# Variants of a minibinder against a RES domain protein

A histidine stood out in the binding site of this target, a RES domain-containing protein from Bacteroidota: aromatic, basic and sulfur-bearing side chains of an 82-residue minibinder all gathered against it. Every structure and outcome in this ranked series of mutants was computed, and none was measured.

Target sequence: MMVYHLGRSKYATQLTGEGAKLHGGRWNVIGQPCIYTSAARSLCVLEYAANVYLDEIAQDLSFTAYEIPEDGWASFQLKELPAGWMEISSSMFVKEWGTKQLQKYLALKLPSVILPSEFNFLLNPLHPDFKKVHIKEVETFTFDSRIKK

Starting binder: SPYEFPLSPEMTPEEYAAILKKLIEAFRQAVLAGEPKATIREIVRQTKRVYREAKKNGKASEELWDAFDMMMNSMGPDYAVN

Predicted starting complex, target first:
């Protein structure tokens, strides 16, 4: 299955999850490396645009396409998700829940808070099966000037 | 706010990067300490302010861009202000 990350081109092939390790994310505590990816390139753009203003956008962006094994992710029913997972800022409870799941599974299929009918995939680069994750494509991206003023 | 650093167009790129890194470290410490979400959002707002002022004044170094992008891209919209 193909999943995508949008980020600075200089890090497009970096498989460390260091940014999430250093700063945390919605679903991970500081200290847990992970790679945040989306099911579609359009969702990557939406997730990026929701976080930054146009004048904050890096000028050297690329999509990285990852291939993950078809049996390589865990999925969750909505009732299994931690309370408050949709809040604008995730609680430590949500981050600890996600971190616990990342220690068990190569990847987590989780709903996007921005567009809950679509999914993000959190990859654990420290998981024993991460060697089955492959970069298949890197593609430069520039925001169209009609997206955000 | 204890996170609102004075900025001027005369500051060097290195001074902007140093302030940004102080704010990023304050962010990490606030998250680790379980500080209120409003405090963490204020730190994020001030980090964005420093980045924008550095760019506006032609003082955005590679060091500043790299630190800012690594923080924002990893967090996603988790601390976005509506």
């Amino acid at each position: 299955m193909m999943v995508y990350h949008l980020g600075r081109s200089k890090y497009a092939t970096q498989l460390t999850g260091e940014g999430a390790k250093l700063h945390g994310g919605r679903w991970n505590v500081i200290g847990q490396p992970c790679i945040y990816t989306s099911a579609a390139r359009s969702l990557c753009v939406l997730e990026y645009a929701a976080n930054v203003y146009l004048d904050e956008i890096a000028q050297d962006l690329s999509f990285t396409a990852y291939e993950i094994p078809e049996d390589g992710w865990a999925s969750f029913q909505l009732k299994e998700l931690p309370a408050g997972w949709m809040e604008i800022s995730s609680s430590m409870f949500v981050k600890e829940w996600g971190t616990k799941q990342l220690q068990k599974y190569l990847a987590l299929k989780l709903p996007s808070v921005i567009l809950p009918s679509e999914f993000n995939f959190l990859l654990n680069p420290l998981h024993p099966d991460f060697k089955k994750v492959h970069i298949k494509e890197v593609e430069t991206f520039t925001f169209d000037s009609r997206i955000k003023k | 706010s204890p996170y609102e650093f004075p900025l001027s167009p005369e500051m060097t790129p290195e001074e902007y990067a140093a302030i940004l890194k102080k704010l990023i470290e304050a962010f990490r410490q606030a998250v680790l300490a379980g500080e209120p979400k409003a405090t963490i959002r204020e730190i994020v707002r001030q980090t964005k302010r420093v980045y924008r002022e550095a760019k506006k004044n032609g003082k955005a170094s590679e060091e500043l861009w790299d630190a800012f992008d690594m923080m924002m891209n990893s967090m996603g919209p988790d601390y976005a202000v509506n």

Besides that histidine, H23, the target offered a basic patch at R8 and K10, an acidic patch at D55 and E56, and a polar region formed by R26, S89, S90 and K95. Each mutant was made from the running best, initially the starting binder.

## M75→G

Binder M75, in helix 4, only grazed target G24, G25 and R26. The predicted affinity conferred by M75→G exceeded that of the running best. G75 formed a backbone-to-backbone hydrogen bond with target R26, and binder N73 shifted to target Y48. Removing the side chain probably let the main chains approach each other. The substitution was carried forward.

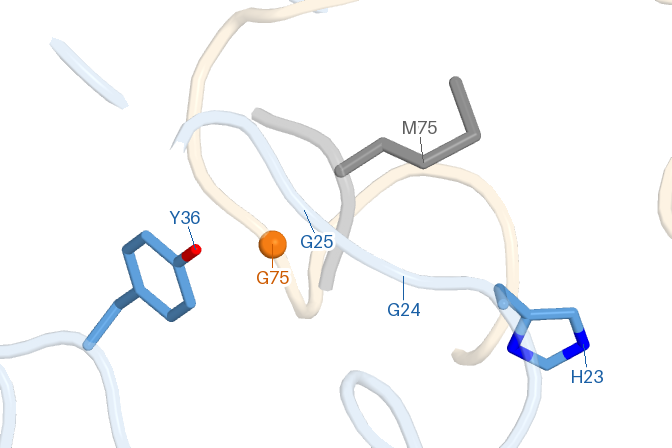
M75→G beside target H23, G24, G25 and Y36, with the old side chain gray, the new residue orange and the target blue. Each close-up shows one of several predicted models, with close polar atoms joined by dashes; the discussion ignores those that don't recur across predictions.

## R28→K

Binder R28, in helix 1, hydrogen-bonded to the backbone of target L22 and lay against H23 and I30. R28→K made what was predicted to be a far poorer binder than the running best. No reliable complex emerged. Since lysine kept the charge, arginine's reach and flat guanidinium group probably mattered.

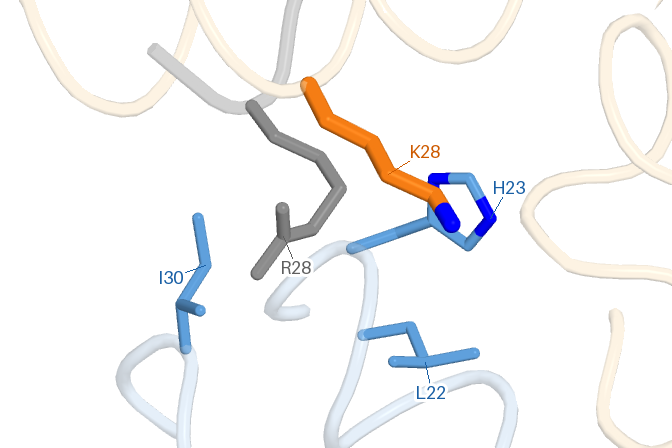
R28→K with target L22, H23 and I30.

## M71→F and P77→G

Binder M71, in helix 3, rested on target H23; binder P77, in helix 4, touched target E47, A50 and I114 and bonded through its backbone to R26. Together, M71→F and P77→G seemed to leave predicted affinity higher.

F71 stayed on target H23, G77 only brushed target N51, and binder G75 lost its bond to target R26. Aromatic packing or a freer backbone may have helped, but neither substitution was tested alone. Both joined the running best.

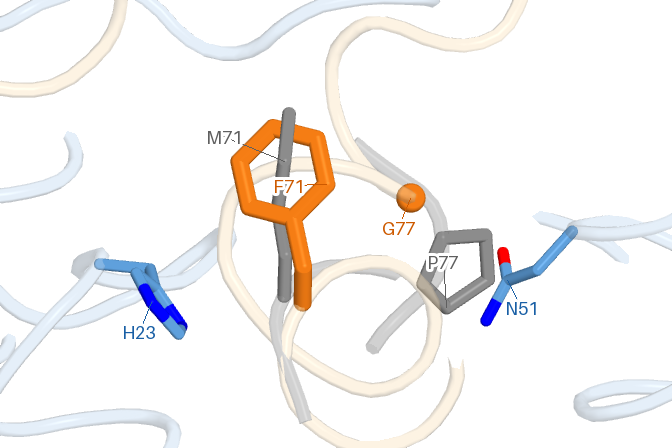
M71→F and P77→G with target H23 and N51, the old binder laid onto the new pose.

## R52→A

Binder R52, in helix 2, touched target D55 and formed a salt bridge with E56. With R52→A engineered in, the target was expected to find an essentially unchanged partner. Alanine scarcely reached target E56, but binder K48 still paired with it, perhaps making the arginine redundant. The running best stood.

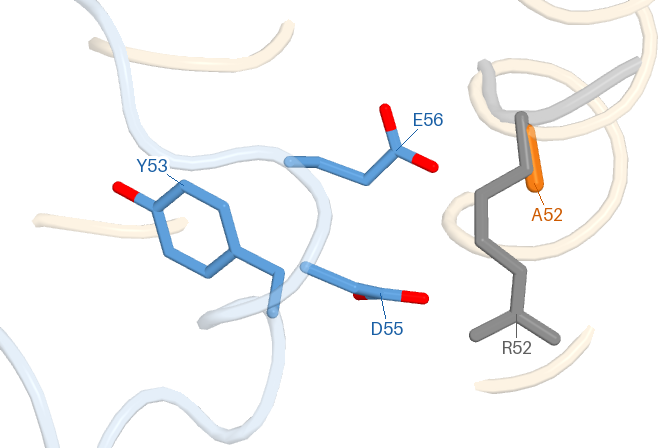
R52→A with target Y53, D55 and E56.

## R41→M and F71→E

Binder R41, in helix 2, hydrogen-bonded to target S89, while binder F71 leaned on target H23. The computed affinity conferred by R41→M and F71→E trailed that of the running best by a wide margin. The mutant could not be placed with confidence. The lost hydrogen-bond donor, the charge at a packing position, or both could have been responsible.

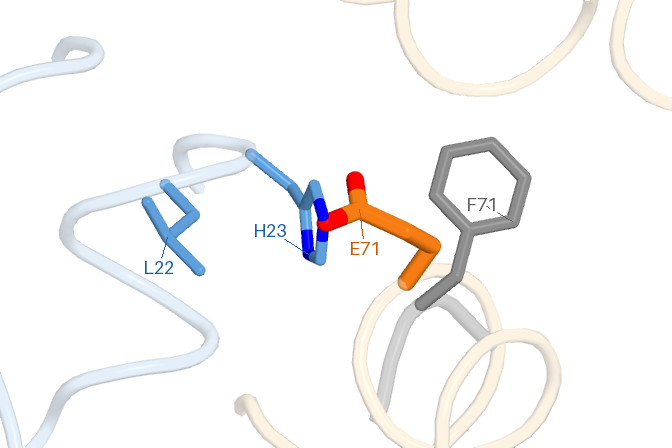
F71→E with target L22 and H23, the mutant laid onto the earlier pose.

## N82→Q

The binder's terminal N82 lay against target Y53 and hydrogen-bonded to it. N82→Q gave a binder predicted to be on par with the running best, and was not kept. Glutamine found no consistent contact, suggesting that the terminal bond contributed little.

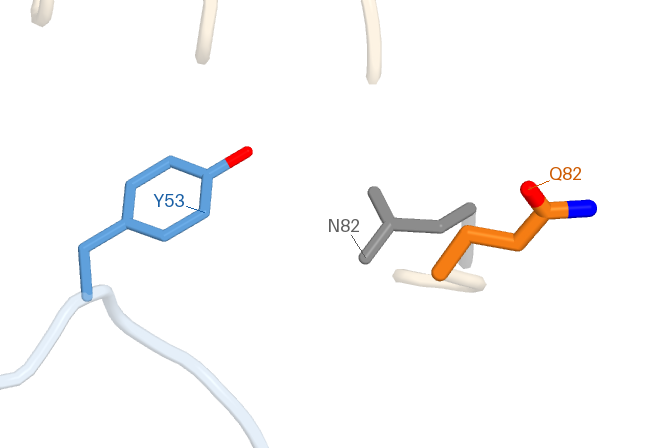
N82→Q with target Y53.

## D78→W

Binder D78, in helix 4, formed salt bridges with target R26 and K95 and hydrogen bonds with S89 and S90. D78→W appeared to leave modelled affinity far lower. Tryptophan settled against target G25, R26 and Y36, but the polar network vanished. Bulk apparently could not replace a small carboxylate among positive charges and hydrogen-bond donors.

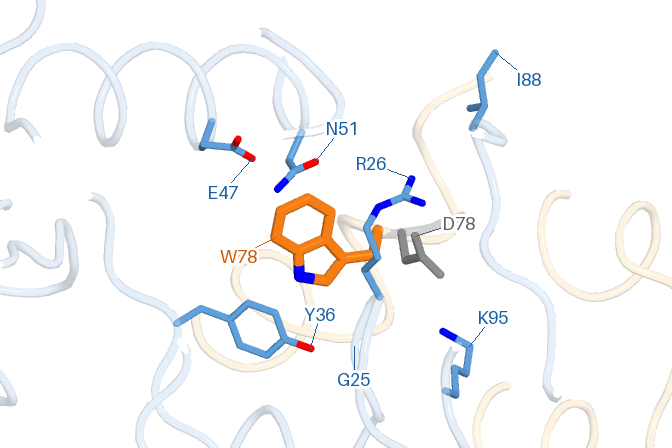
D78→W with target G25, R26, Y36 and K95 among its neighbours.

## D66→E and D69→E

In helix 3, binder D66 paired with target R8 and K10 and bonded to Y11, while binder D69 touched target R8. With D66→E and D69→E, the target was predicted to find much the same partner. Those interactions survived, and E69 added a hydrogen bond to target Y48, although binder K48 lost its salt bridge. The flexible basic side chains probably accommodated longer acids. Neither substitution was retained.

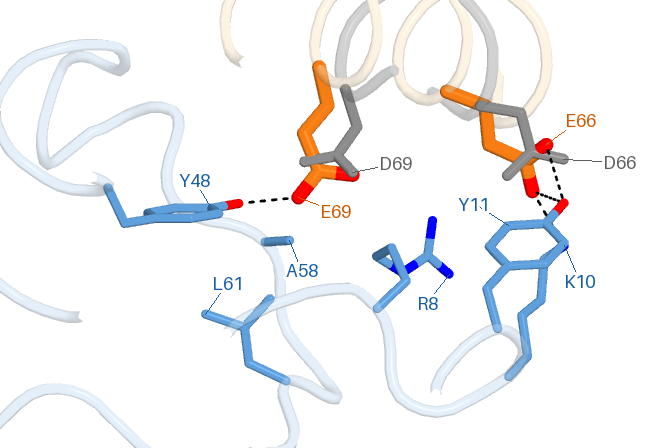
D66→E and D69→E with target residues including R8, K10, Y11 and Y48.

## Y79→S

Binder Y79, in helix 4, rested against target S89 and K95. The predicted affinity conferred by Y79→S fell far short of that of the running best. Serine hydrogen-bonded to target N51 instead, and binder M72 lost its own bond there. A small hydroxyl side chain presumably could not supply the ring's packing surface.

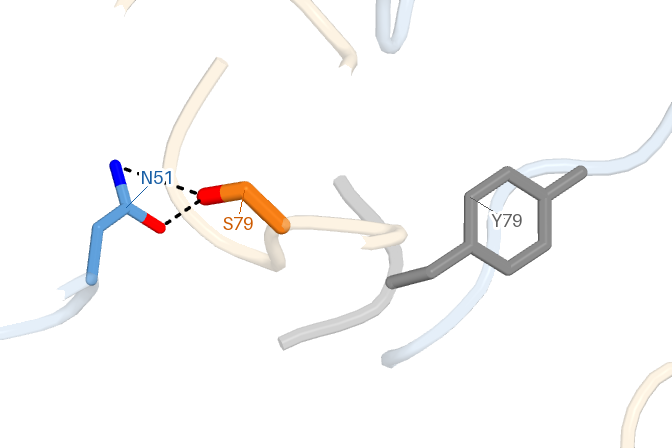
Y79→S with target N51, the old binder laid onto the new pose.

## A80→T

Binder A80, in the terminal loop, made only glancing contact with target N51. A80→T yielded a binder computed to be about level with the running best, so alanine stayed. Threonine merely skimmed target A50, N51 and I88, consistent with a peripheral position.

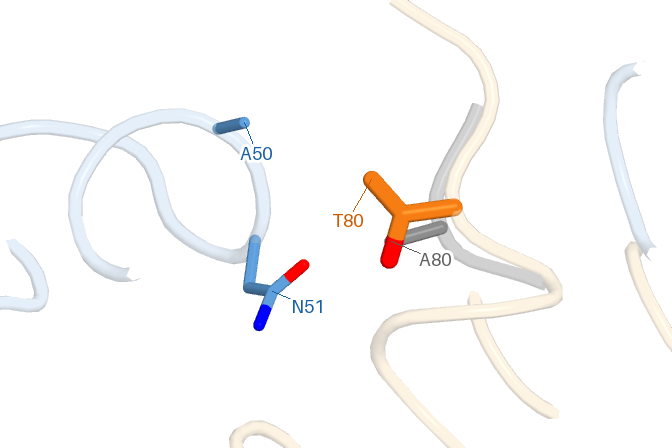
A80→T with target A50 and N51.

## F71→L and Y79→H

Binder F71 met target H23, and binder Y79 met target S89 and K95. F71→L with Y79→H seemed to leave predicted affinity much lower. No dependable bound arrangement was found. Both side chains became smaller, which may have weakened packing, but their effects could not be separated.

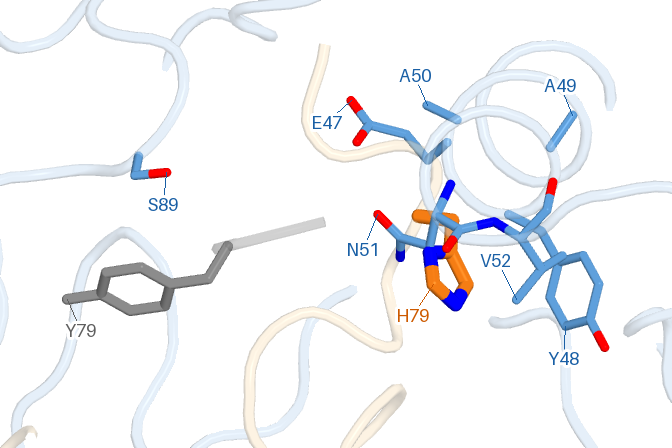
Y79→H with target E47 through V52 and S89, the mutant laid onto the earlier pose.

## F68→D and N82→D

Binder F68, in helix 3, touched target E56, and binder N82 bonded to target Y53. With F68→D and N82→D built in, the target was expected to find a partner about as tight as before. D82 preserved the Y53 contacts, while D68 brought a like charge close to target E56. The contacts did not explain why this was tolerated. The pair was not kept.

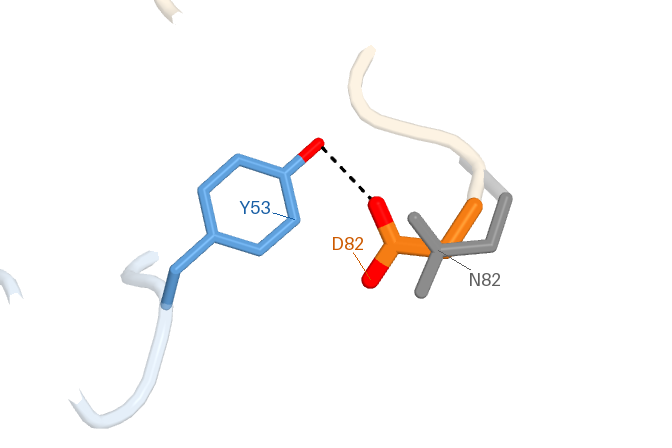
N82→D with target Y53.

## Y79→N

Binder Y79 lay across target S89 and K95. The modelled affinity conferred by Y79→N lagged far behind that of the running best. Asparagine hydrogen-bonded to target S89, but neither it nor binder D78 packed there any longer. As with serine, a polar bond seemed a poor exchange for a ring.

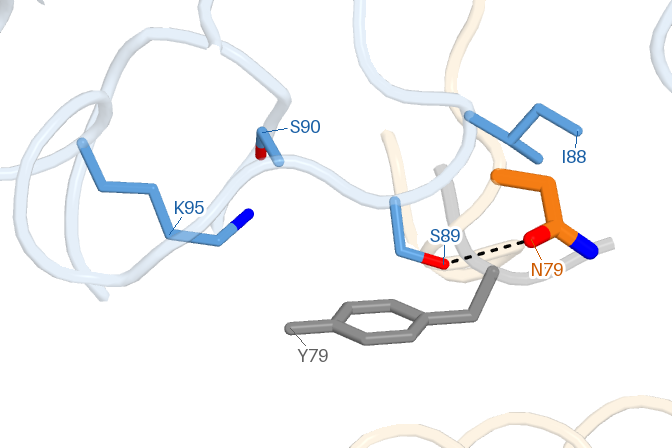
Y79→N with target I88, S89, S90 and K95.

## D69→A and V81→M

Binder D69 contacted target R8, and binder V81, in the terminal loop, just reached target I88. D69→A with V81→M produced a binder predicted to roughly match the running best, which remained in place. Alanine still touched R8, and methionine packed against I88. Unless the effects cancelled, position 69 had little need of its charge.

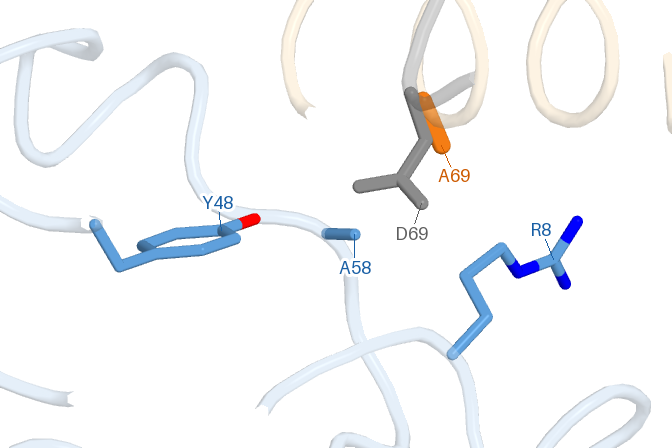
D69→A with target R8, Y48 and A58.

## Y79→W

The ring of binder Y79 contacted target S89 and K95. Y79→W appeared to leave computed affinity lower. Tryptophan held on to S89 but not K95, and binder K37 and D78 stopped packing against target S89. The penalty was milder than with serine or asparagine, suggesting that a larger ring partly reproduced tyrosine's fit.

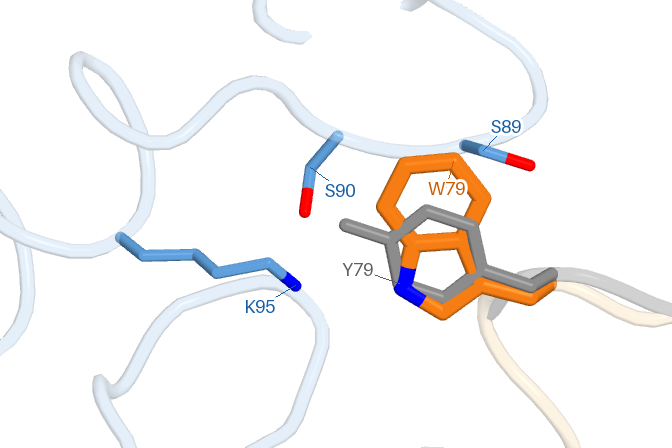
Y79→W with target S89, S90 and K95.

## V31→L and S74→E

Binder V31, in helix 1, touched target I30; binder S74, in the loop after helix 3, hydrogen-bonded to target H23 and the G19 backbone. With V31→L and S74→E, the target was predicted to find a looser partner. Leucine reached target M92 as well as I30, while glutamate lay against target G19 and A20 without serine's bonds. Their loss was a plausible cause, though leucine could not be ruled out.

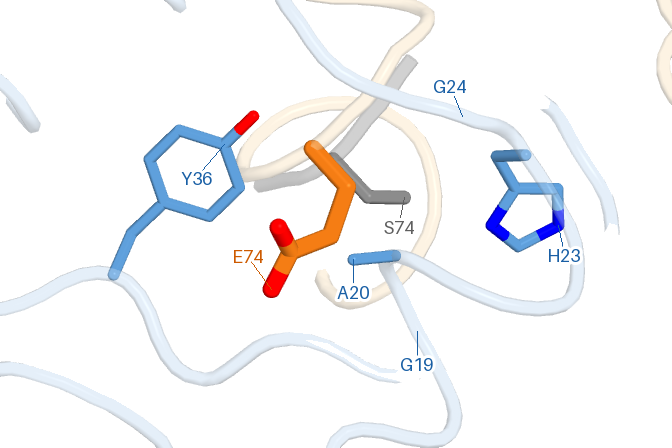
S74→E with target G19, A20, H23, G24 and Y36.

## F27→N and Y51→F

Binder F27, in helix 1, leaned on target H23, and binder Y51, in helix 2, on target E56. The predicted affinity conferred by F27→N and Y51→F trailed that of the running best. F51 kept its contact, but N27 had no stable partner, and binder R28 let go of target L22 and H23. This pointed toward disruption around the histidine, although neither substitution was isolated.

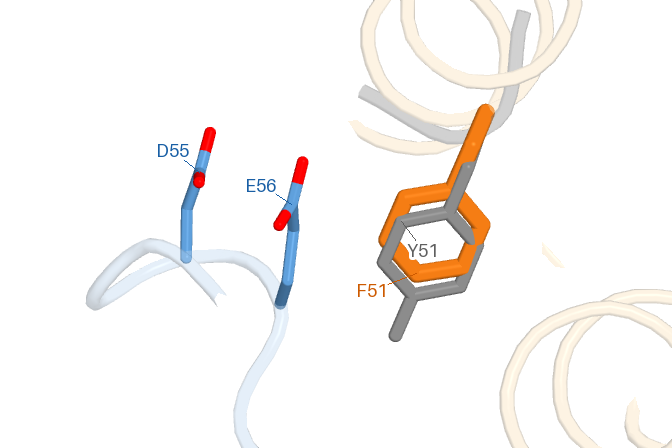
Y51→F with target D55 and E56.

## The best design and what the target favored

The best design combined M75→G, M71→F and P77→G. It was predicted to bind far better than the start, with a confidently modelled interface.

Final sequence: SPYEFPLSPEMTPEEYAAILKKLIEAFRQAVLAGEPKATIREIVRQTKRVYREAKKNGKASEELWDAFDMFMNSGGGDYAVN

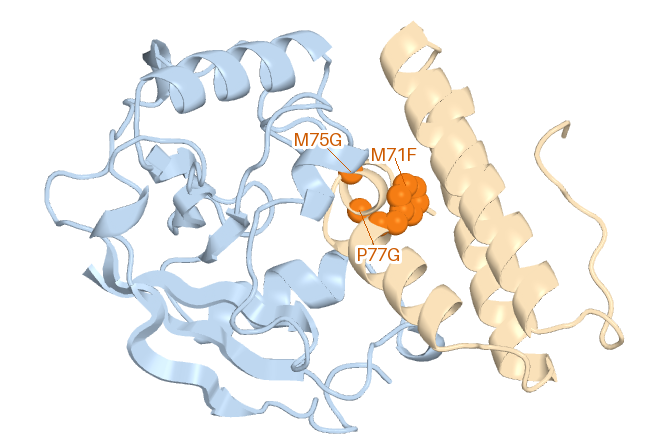
The whole final complex, with the target pale blue, the binder pale orange and side chains that differ from the start as orange spheres.

The predictions favored a binder that surrounded target H23 and engaged the region around target S89. The clearest preferences were arginine at binder position 28, against target L22 and H23; aspartate at 78, paired with target R26 and K95; and tyrosine at 79, against target S89 and K95. Glycine was preferred to methionine at 75. Less directly, paired substitutions supported phenylalanine at 27 and 71, serine at 74 and glycine at 77.

Binder positions 52, 66, 68, 69 and 80 to 82 tolerated the substitutions tried, although 66 was only ever acidic. The predictions argued against lysine at 28, a bulky uncharged ring at 78, and either a small polar side chain or a larger ring at 79.